A tryptophan on a beta strand, flanked by helices rich in charged residues, marked the binding site on this target, a Fis family transcriptional regulator. The binder was an antibody Fv. All structures and outcomes here were computed predictions, untested by experiment.

Target: MKALGKREMGRLERELVACLTDACETAKAEIVGFSWLTHRLDPEDFPGSLRITWVFEQEADKAAAVAGDAKARMLALTCQALDHAGIQLDHPAWHVRYDSEEACARVHGGDWGKRLQGH

Starting Fv: VH: QITLKESGPTLVKPTQTLTLTCTFSGFSLATELAIASWIRQPPGKALEWLASIYTNDNKYNNPSLKSRLTVTKDTSKNQVVLTMTNMDPVDTATYYCARGPDLDVIGKDNNIWGQGTLVTVSS VL: DIQMTQSPSSLSTSVGDRVTITCRASQDIISLLAWYQQKPGKAPKLLIYANGYLYSGVASRFSGSGSGTDFTFTISSLQPEDVATYFCQQFSIYPWTFGQGTKLEIK

Here is the predicted structure of the unmutated complex.
Amino acid sequence: MKALGKREMGRLERELVACLTDACETAKAEIVGFSWLTHRLDPEDFPGSLRITWVFEQEADKAAAVAGDAKARMLALTCQALDHAGIQLDHPAWHVRYDSEEACARVHGGDWGKRLQGH
Amino acid sequence: QITLKESGPTLVKPTQTLTLTCTFSGFSLATELAIASWIRQPPGKALEWLASIYTNDNKYNNPSLKSRLTVTKDTSKNQVVLTMTNMDPVDTATYYCARGPDLDVIGKDNNIWGQGTLVTVSS
Amino acid sequence: DIQMTQSPSSLSTSVGDRVTITCRASQDIISLLAWYQQKPGKAPKLLIYANGYLYSGVASRFSGSGSGTDFTFTISSLQPEDVATYFCQQFSIYPWTFGQGTKLEIK
Repeated sequence: MKALGKREMGRLERELVACLTDACETAKAEIVGFSWLTHRLDPEDFPGSLRITWVFEQEADKAAAVAGDAKARMLALTCQALDHAGIQLDHPAWHVRYDSEEACARVHGGDWGKRLQGH
Repeated sequence: QITLKESGPTLVKPTQTLTLTCTFSGFSLATELAIASWIRQPPGKALEWLASIYTNDNKYNNPSLKSRLTVTKDTSKNQVVLTMTNMDPVDTATYYCARGPDLDVIGKDNNIWGQGTLVTVSS
Repeated sequence: DIQMTQSPSSLSTSVGDRVTITCRASQDIISLLAWYQQKPGKAPKLLIYANGYLYSGVASRFSGSGSGTDFTFTISSLQPEDVATYFCQQFSIYPWTFGQGTKLEIK
């Protein structure tokens, strides 16, 4: 992937936010316990650094969704959002994370900044 | 259950510095991903965004007012503070604090406004 | 800075009528636009976010559509409690900017 300028990267990120909003609202209607999603990227390592985290309220709901049919649905919605935003990934499933408010509270005291840094 | 409440003086004199405090209840500025903003509305006029602060301390000020505005947070008191220097009668407005909208946190029910506080600037 | 131009500035219509309010952005904001309702003496209340999504607890008679620079807010059947001023806001690029508002009244 060619390095992107600040203006082009800014627009791409805004497109991704719009497309992920569509995915999020679809999933809230379909997937029990799903609450919100977020993304992180490093502009100097794009698109490889892109991470999309699907957050549930309760760990049990996250575990049920990941073990069941909802995992394939979340991946499909993520891929649809990436395609609409014009982002190509070799292995989209490697860029998707699943988490919960309950786990963040237990392990990181509710600090999502710390949680999402991957430690 | 999340609420925001503005506090501070309701009357200031021209040239004085205004300090307003927004106190958050129902979530923690120390731990949650959030954006807090100050927005004002002169009587009968449009809303004007003043400044925002993220919980990671990224800050944005309205360029038309940037030399007059300082926004800070005090996580120990769960508060965000706006300081606005050199007040003038044209700055008379209702001042709101608000949470959201946010580009980094998608789909959370996070847009909440305080009731607002009217600040009158006159001699 | 992105200017948000709303029209009309005021509107007087009857209970049960369809209401349409438009908002034009001076630059492409994709779909990162919100619609607010504000009643006298109250804080704005979010109705529609990211152009077309109802905020929690908002009645289904409210809707939003559009993309890029041209956006439309609709009340499908006006109710007495909908008397208010309505604002659009873009949250794509700082500084965030609001439309001038549309004052809605019932005849």

Binder residues carry H: or L: for the heavy or light chain and are numbered sequentially along each; target residues have no prefix. Initially, CDR-H3 lay between the W36 strand and the helix bearing T21, the light chain followed that helix, and CDR-H1 reached W112. Each candidate was compared with the template, meaning the best design so far.

## Candidate 1

Together, H:E32->D, H:L103->N, L:S31->G and L:Y49->L were predicted to weaken binding greatly. In the template, H:L103 rested against V17 and framework residue L:Y49 hydrogen-bonded to E25, while the other two only grazed the target. The candidate could not be placed reliably, so its contacts were unknown.

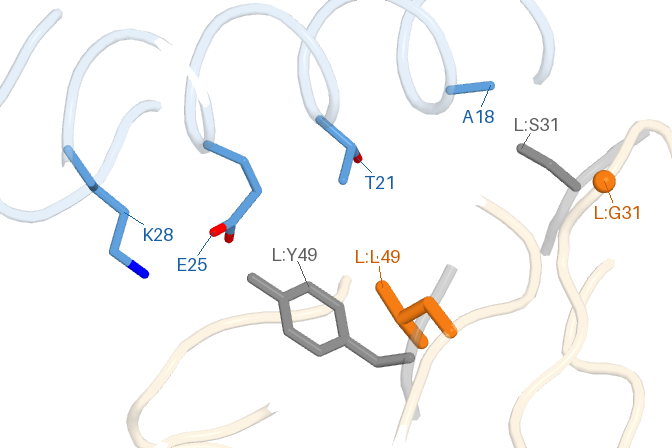
L:Y49->L and L:S31->G overlaid on the template's pose near A18, T21, E25 and K28, with old side chains gray, new ones orange and target residues blue. These views use one predicted model apiece and draw its polar contacts as dashes; some don't hold up in repeat predictions, and the text doesn't count them.

## Candidate 2

The set H:L33->V, L:I30->F, L:Y49->H and L:I93->P was predicted to be strongly deleterious. The original residues had touched W112, R14, E15 and E25, spanning much of the site. No dependable binding geometry emerged, and no single change could be blamed.

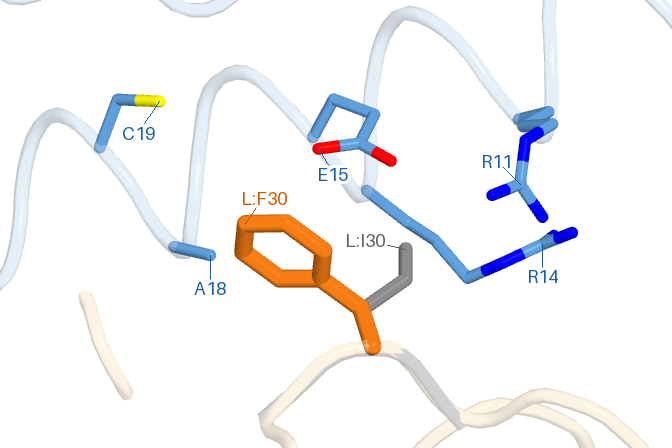
L:I30->F superimposed on the template's pose, near R11, R14, E15 and A18.

## Candidate 3

H:D104->S, in CDR-H3, was predicted to boost binding greatly. Both residues made a backbone hydrogen bond to T38, so the contacts did not explain the gain. Possibly serine avoided the cost of partly burying a carboxylate without a charged partner. This became the template.

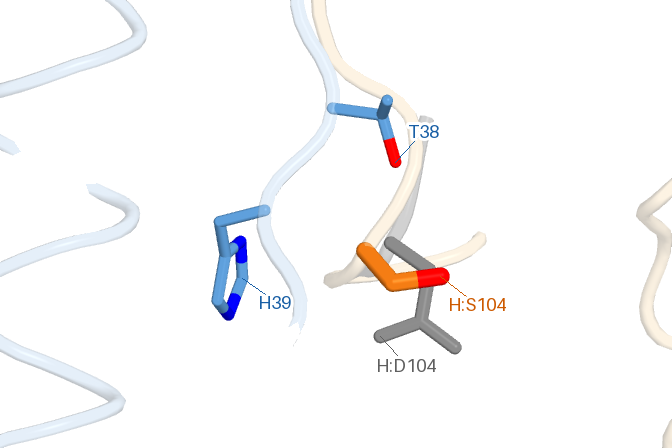
H:D104->S beside T38 and H39.

## Candidate 4

Combining H:T31->F, H:I106->T, H:K108->W and L:I93->E was predicted to diminish binding sharply. H:I106 had nestled among V17, L20, T21, C24 and L37; the smaller, more polar threonine kept the backbone bond to L37 but lost V17. H:W108 retained neither lysine's packing against W36 nor its salt bridge to E101, and L:E93 hardly reached R14. These losses probably outweighed additions such as H:F31 touching G110.

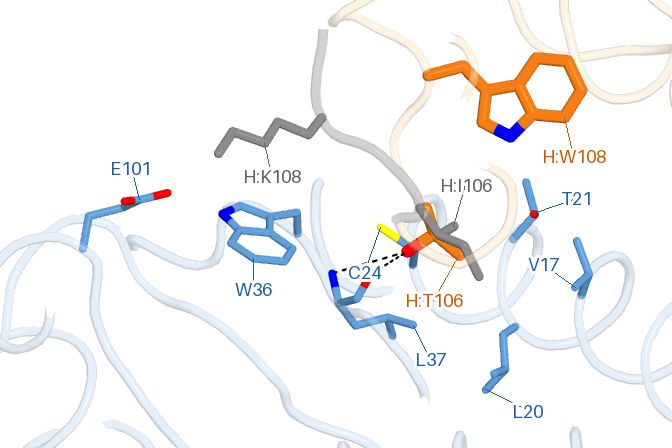
H:I106->T and H:K108->W with V17, L20, T21, C24, W36, L37 and E101.

## Candidate 5

On its own, H:L103->Y was predicted to weaken binding. Leucine had packed against V17, whereas tyrosine only brushed it. A branched aliphatic side chain apparently fitted this small hydrophobic patch better than a long, flat aromatic one.

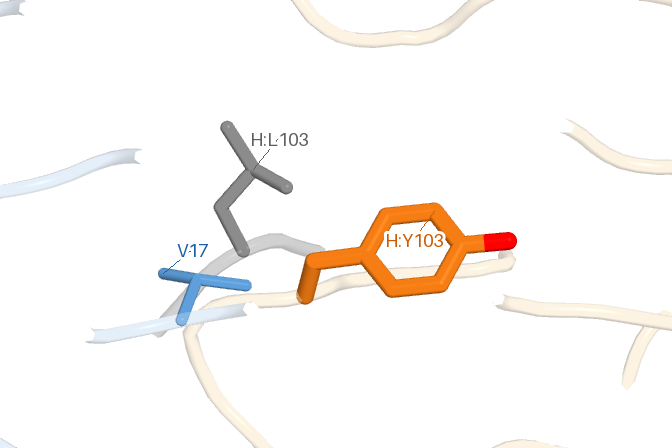
H:L103->Y next to V17.

## Candidate 6

The pair L:D28->E and L:Y53->K was predicted to be highly deleterious. Glutamate kept the charge but lost the salt bridge to R11, suggesting that length mattered there. In CDR-L2, lysine still lay against T21 and E25 and replaced a hydrogen bond to D22 with a salt bridge. Elsewhere, L:S92 lost its hydrogen bond to R14.

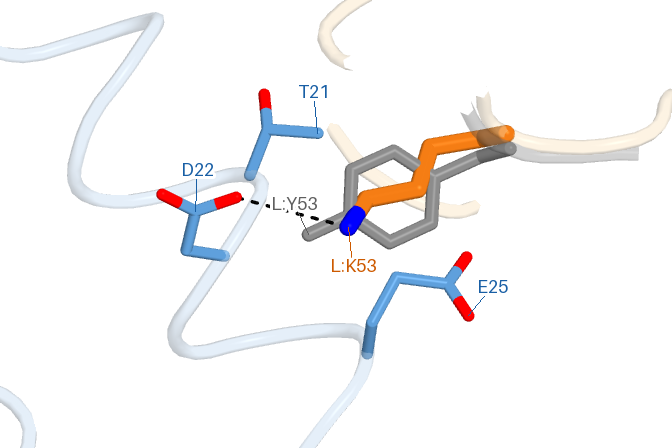
L:Y53->K with T21, D22 and E25.

## Candidate 7

H:T31->V with H:G107->W was predicted to weaken binding severely. Valine preserved the CDR-H1 contacts and added G110. Tryptophan reached T21 but gave up glycine's backbone hydrogen bond to K28, which now bonded to L:Y49. Neighbouring H:I106 also lost C24, hinting that the added bulk displaced the loop.

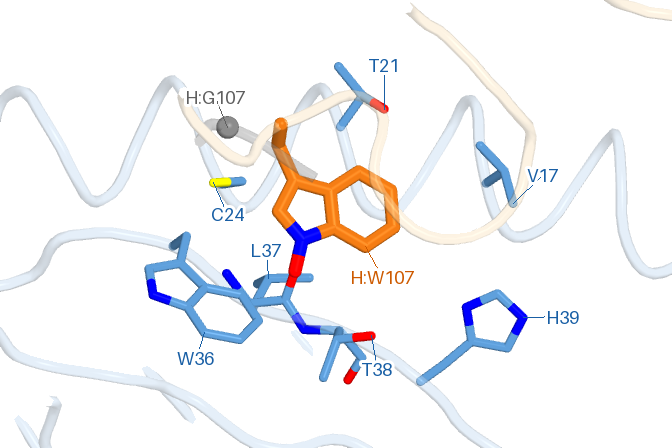
H:G107->W amid V17, T21, C24, W36 and L37.

## Candidate 8

H:Y54->D in CDR-H2 and H:D102->L in CDR-H3 were jointly predicted to be beneficial. Neither position made a lasting target contact before or after, but H:S104 gained packing against H39. The benefit may therefore have come indirectly, through loop shape. Both changes were carried forward.

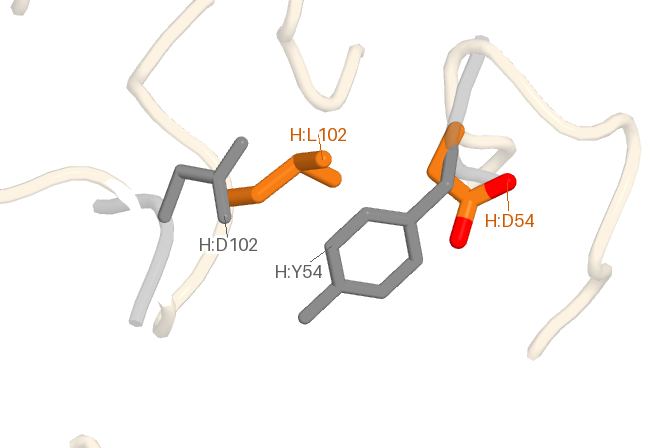
H:Y54->D and H:D102->L, with no target residue near enough to show.

## Candidate 9

Changing H:T31->V, H:V105->Y, H:K108->V and L:I30->L was predicted to diminish binding greatly. H:V108 still touched W36 but could not pair with E101, and the backbone bond from H:31 shifted from W112 to D111. H:Y105 added T38, and L:L30 kept R14 and E15. Elsewhere, H:S104 stopped packing against H39, as did L:L32 against R14. The missing salt bridge was thus one of several plausible causes.

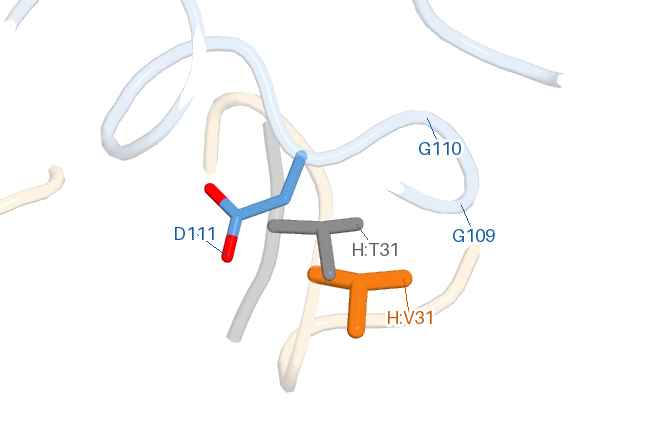
H:T31->V beside G109, G110 and D111.

## Candidate 10

H:S104->H plus L:Y53->K was predicted to be strongly deleterious. Histidine kept serine's contacts with T38 and H39, while lysine kept tyrosine's packing and again formed a salt bridge to D22. The contacts offered no clear explanation, though they showed that a new charge pair did not guarantee improvement.

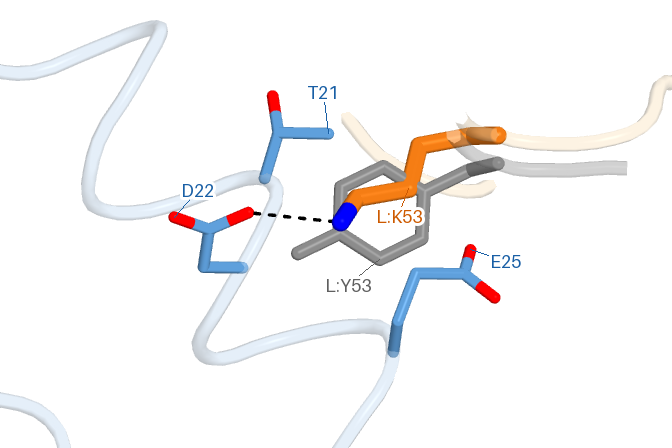
L:Y53->K facing T21, D22 and E25.

## Candidate 11

As a group, H:A34->I, H:G100->S, H:N110->S and L:F91->Y were predicted to strengthen binding. None of these CDR positions engaged the target consistently in either form. L:I30 gained contact with R11, while L:L32 lost A18. The changes may have supported the binding loops from behind, though their contributions could not be separated. All four entered the template.

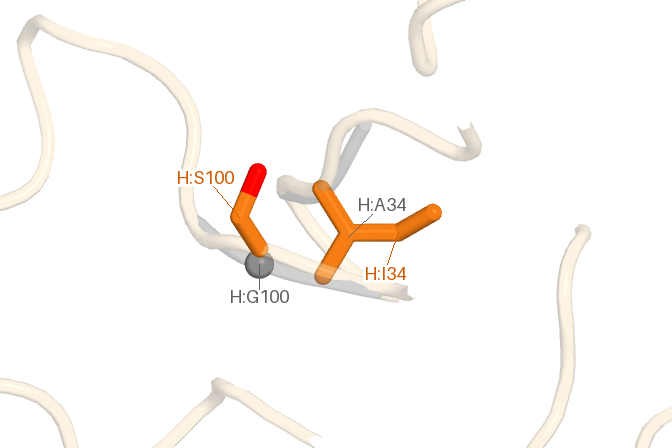
H:A34->I and H:G100->S, with no target residue within drawing range.

## Candidate 12

H:K108->G and L:I93->V together were predicted to diminish binding. Valine still lay against R14, but glycine lost the E101 salt bridge and scarcely met W36. That made the lysine the likelier loss: its hydrocarbon stem had suited the tryptophan, and its charged tip the glutamate.

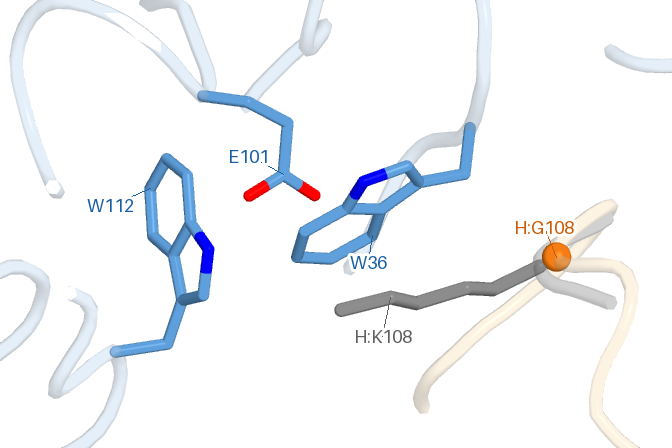
H:K108->G with W36, E101 and W112.

## Candidate 13

Introducing H:I34->G and H:S104->G was predicted to weaken binding greatly. H:G104 kept the bond to T38 but lost both the packing and the backbone bond with H39. H:34 still had no stable target contact. Two added glycines could also have made the loops too flexible.

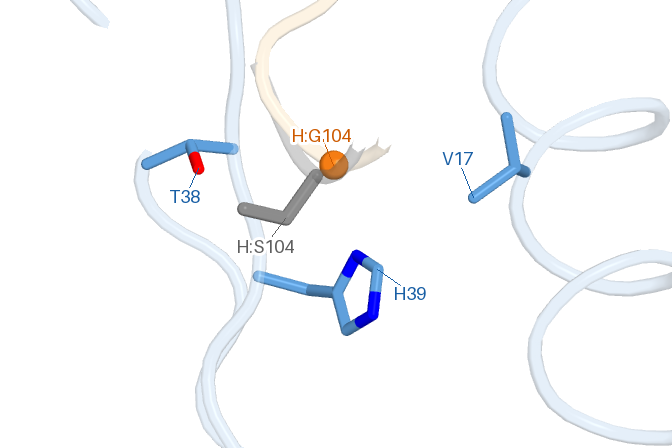
H:S104->G near V17, T38 and H39.

## Candidate 14

The single change H:G107->V was predicted to be severely deleterious. The backbone hydrogen bond to K28 disappeared, and valine only skimmed E25, K28 and S35, although L:L32 regained A18. Tryptophan had broken the same bond, suggesting that this position needed glycine's small size or backbone freedom.

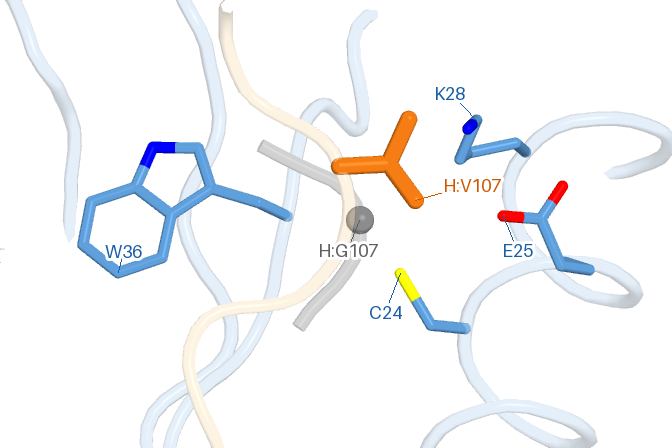
H:G107->V among C24, E25, K28 and W36.

## Candidate 15

L:Y53->T was predicted to be roughly neutral. Threonine stayed against T21 and E25 but lost D22. The L:Y49 bond to E25 and the L:I93 contact with R14 also vanished, so these interactions seemed dispensable in this setting. The template kept its tyrosine.

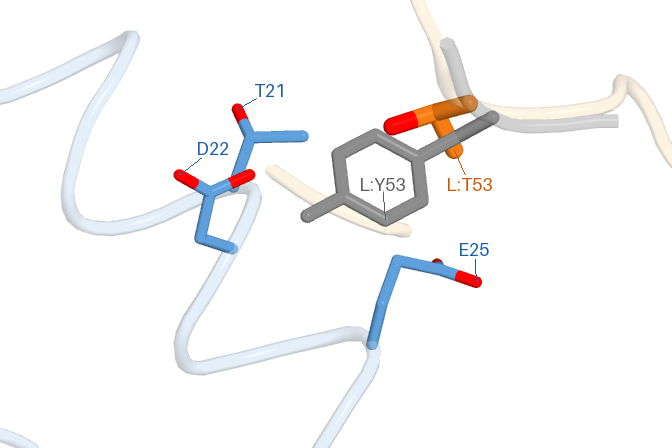
L:Y53->T alongside T21, D22 and E25.

## Candidate 16

In combination, H:S104->N, H:I106->P, L:D28->G and L:Y53->F were predicted to diminish binding drastically. No trustworthy pose remained to inspect. Proline lacks an amide hydrogen and might have disrupted the backbone pairing of H:106 with L37, while glycine could not replace the salt bridge to R11.

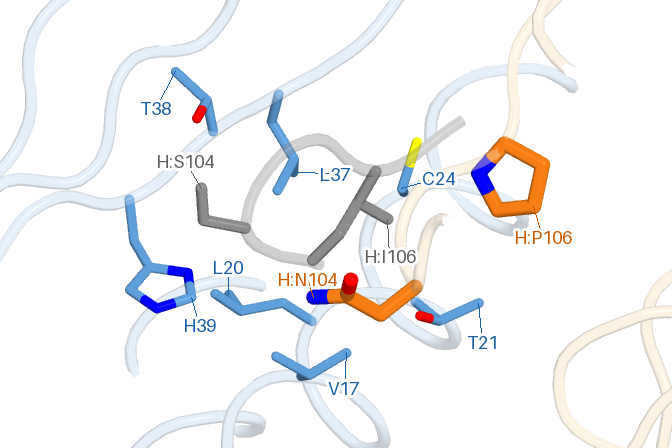
H:I106->P and H:S104->N overlaid on the template's pose, near V17, L20, T21, C24, L37, T38 and H39.

## The best design and what the predictions favored

Candidate 11 was the best overall, predicted to bind far better than the start, with a confidently modelled interface. It carried H:A34->I, H:Y54->D, H:G100->S, H:D102->L, H:D104->S, H:N110->S and L:F91->Y.

Final Fv: VH: QITLKESGPTLVKPTQTLTLTCTFSGFSLATELIIASWIRQPPGKALEWLASIDTNDNKYNNPSLKSRLTVTKDTSKNQVVLTMTNMDPVDTATYYCARSPLLSVIGKDSNIWGQGTLVTVSS VL: DIQMTQSPSSLSTSVGDRVTITCRASQDIISLLAWYQQKPGKAPKLLIYANGYLYSGVASRFSGSGSGTDFTFTISSLQPEDVATYFCQQYSIYPWTFGQGTKLEIK

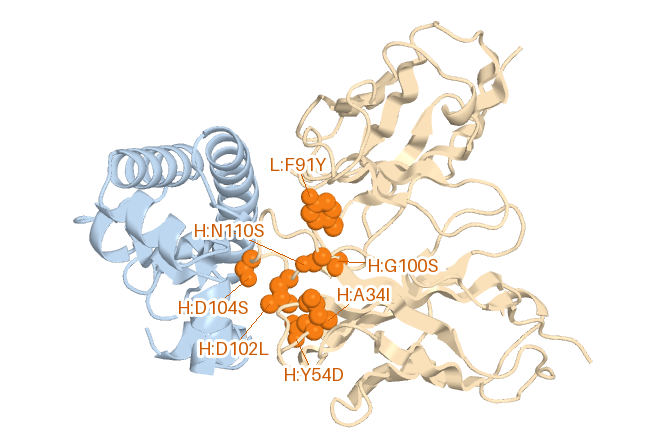
The final complex, with the target pale blue, the binder pale orange and side chains differing from the start as orange spheres.

The predictions favored an interface centered on CDR-H3, hydrogen-bonded through the backbone to L37, T38 and H39. Single changes gave the clearest preferences: leucine over tyrosine at H:103 against V17, serine over aspartate at H:104, and glycine at H:107 beside K28. Combined changes suggested keeping a branched hydrophobic residue at H:106, between helix and strand, and lysine at H:108 to serve both W36 and E101.

Around that core, the favored design placed H:T31 and H:L33 by W112, aspartate at L:28 opposite R11, and aliphatic side chains along R14. L:53 accepted tyrosine or threonine, and positions without direct target contact offered room for improvement.

The predictions argued against bulk at H:107 and an acid at H:104. Less certainly, since other changes came along, they also disfavored threonine or proline at H:106, losing the charge at H:108, and lysine at L:53.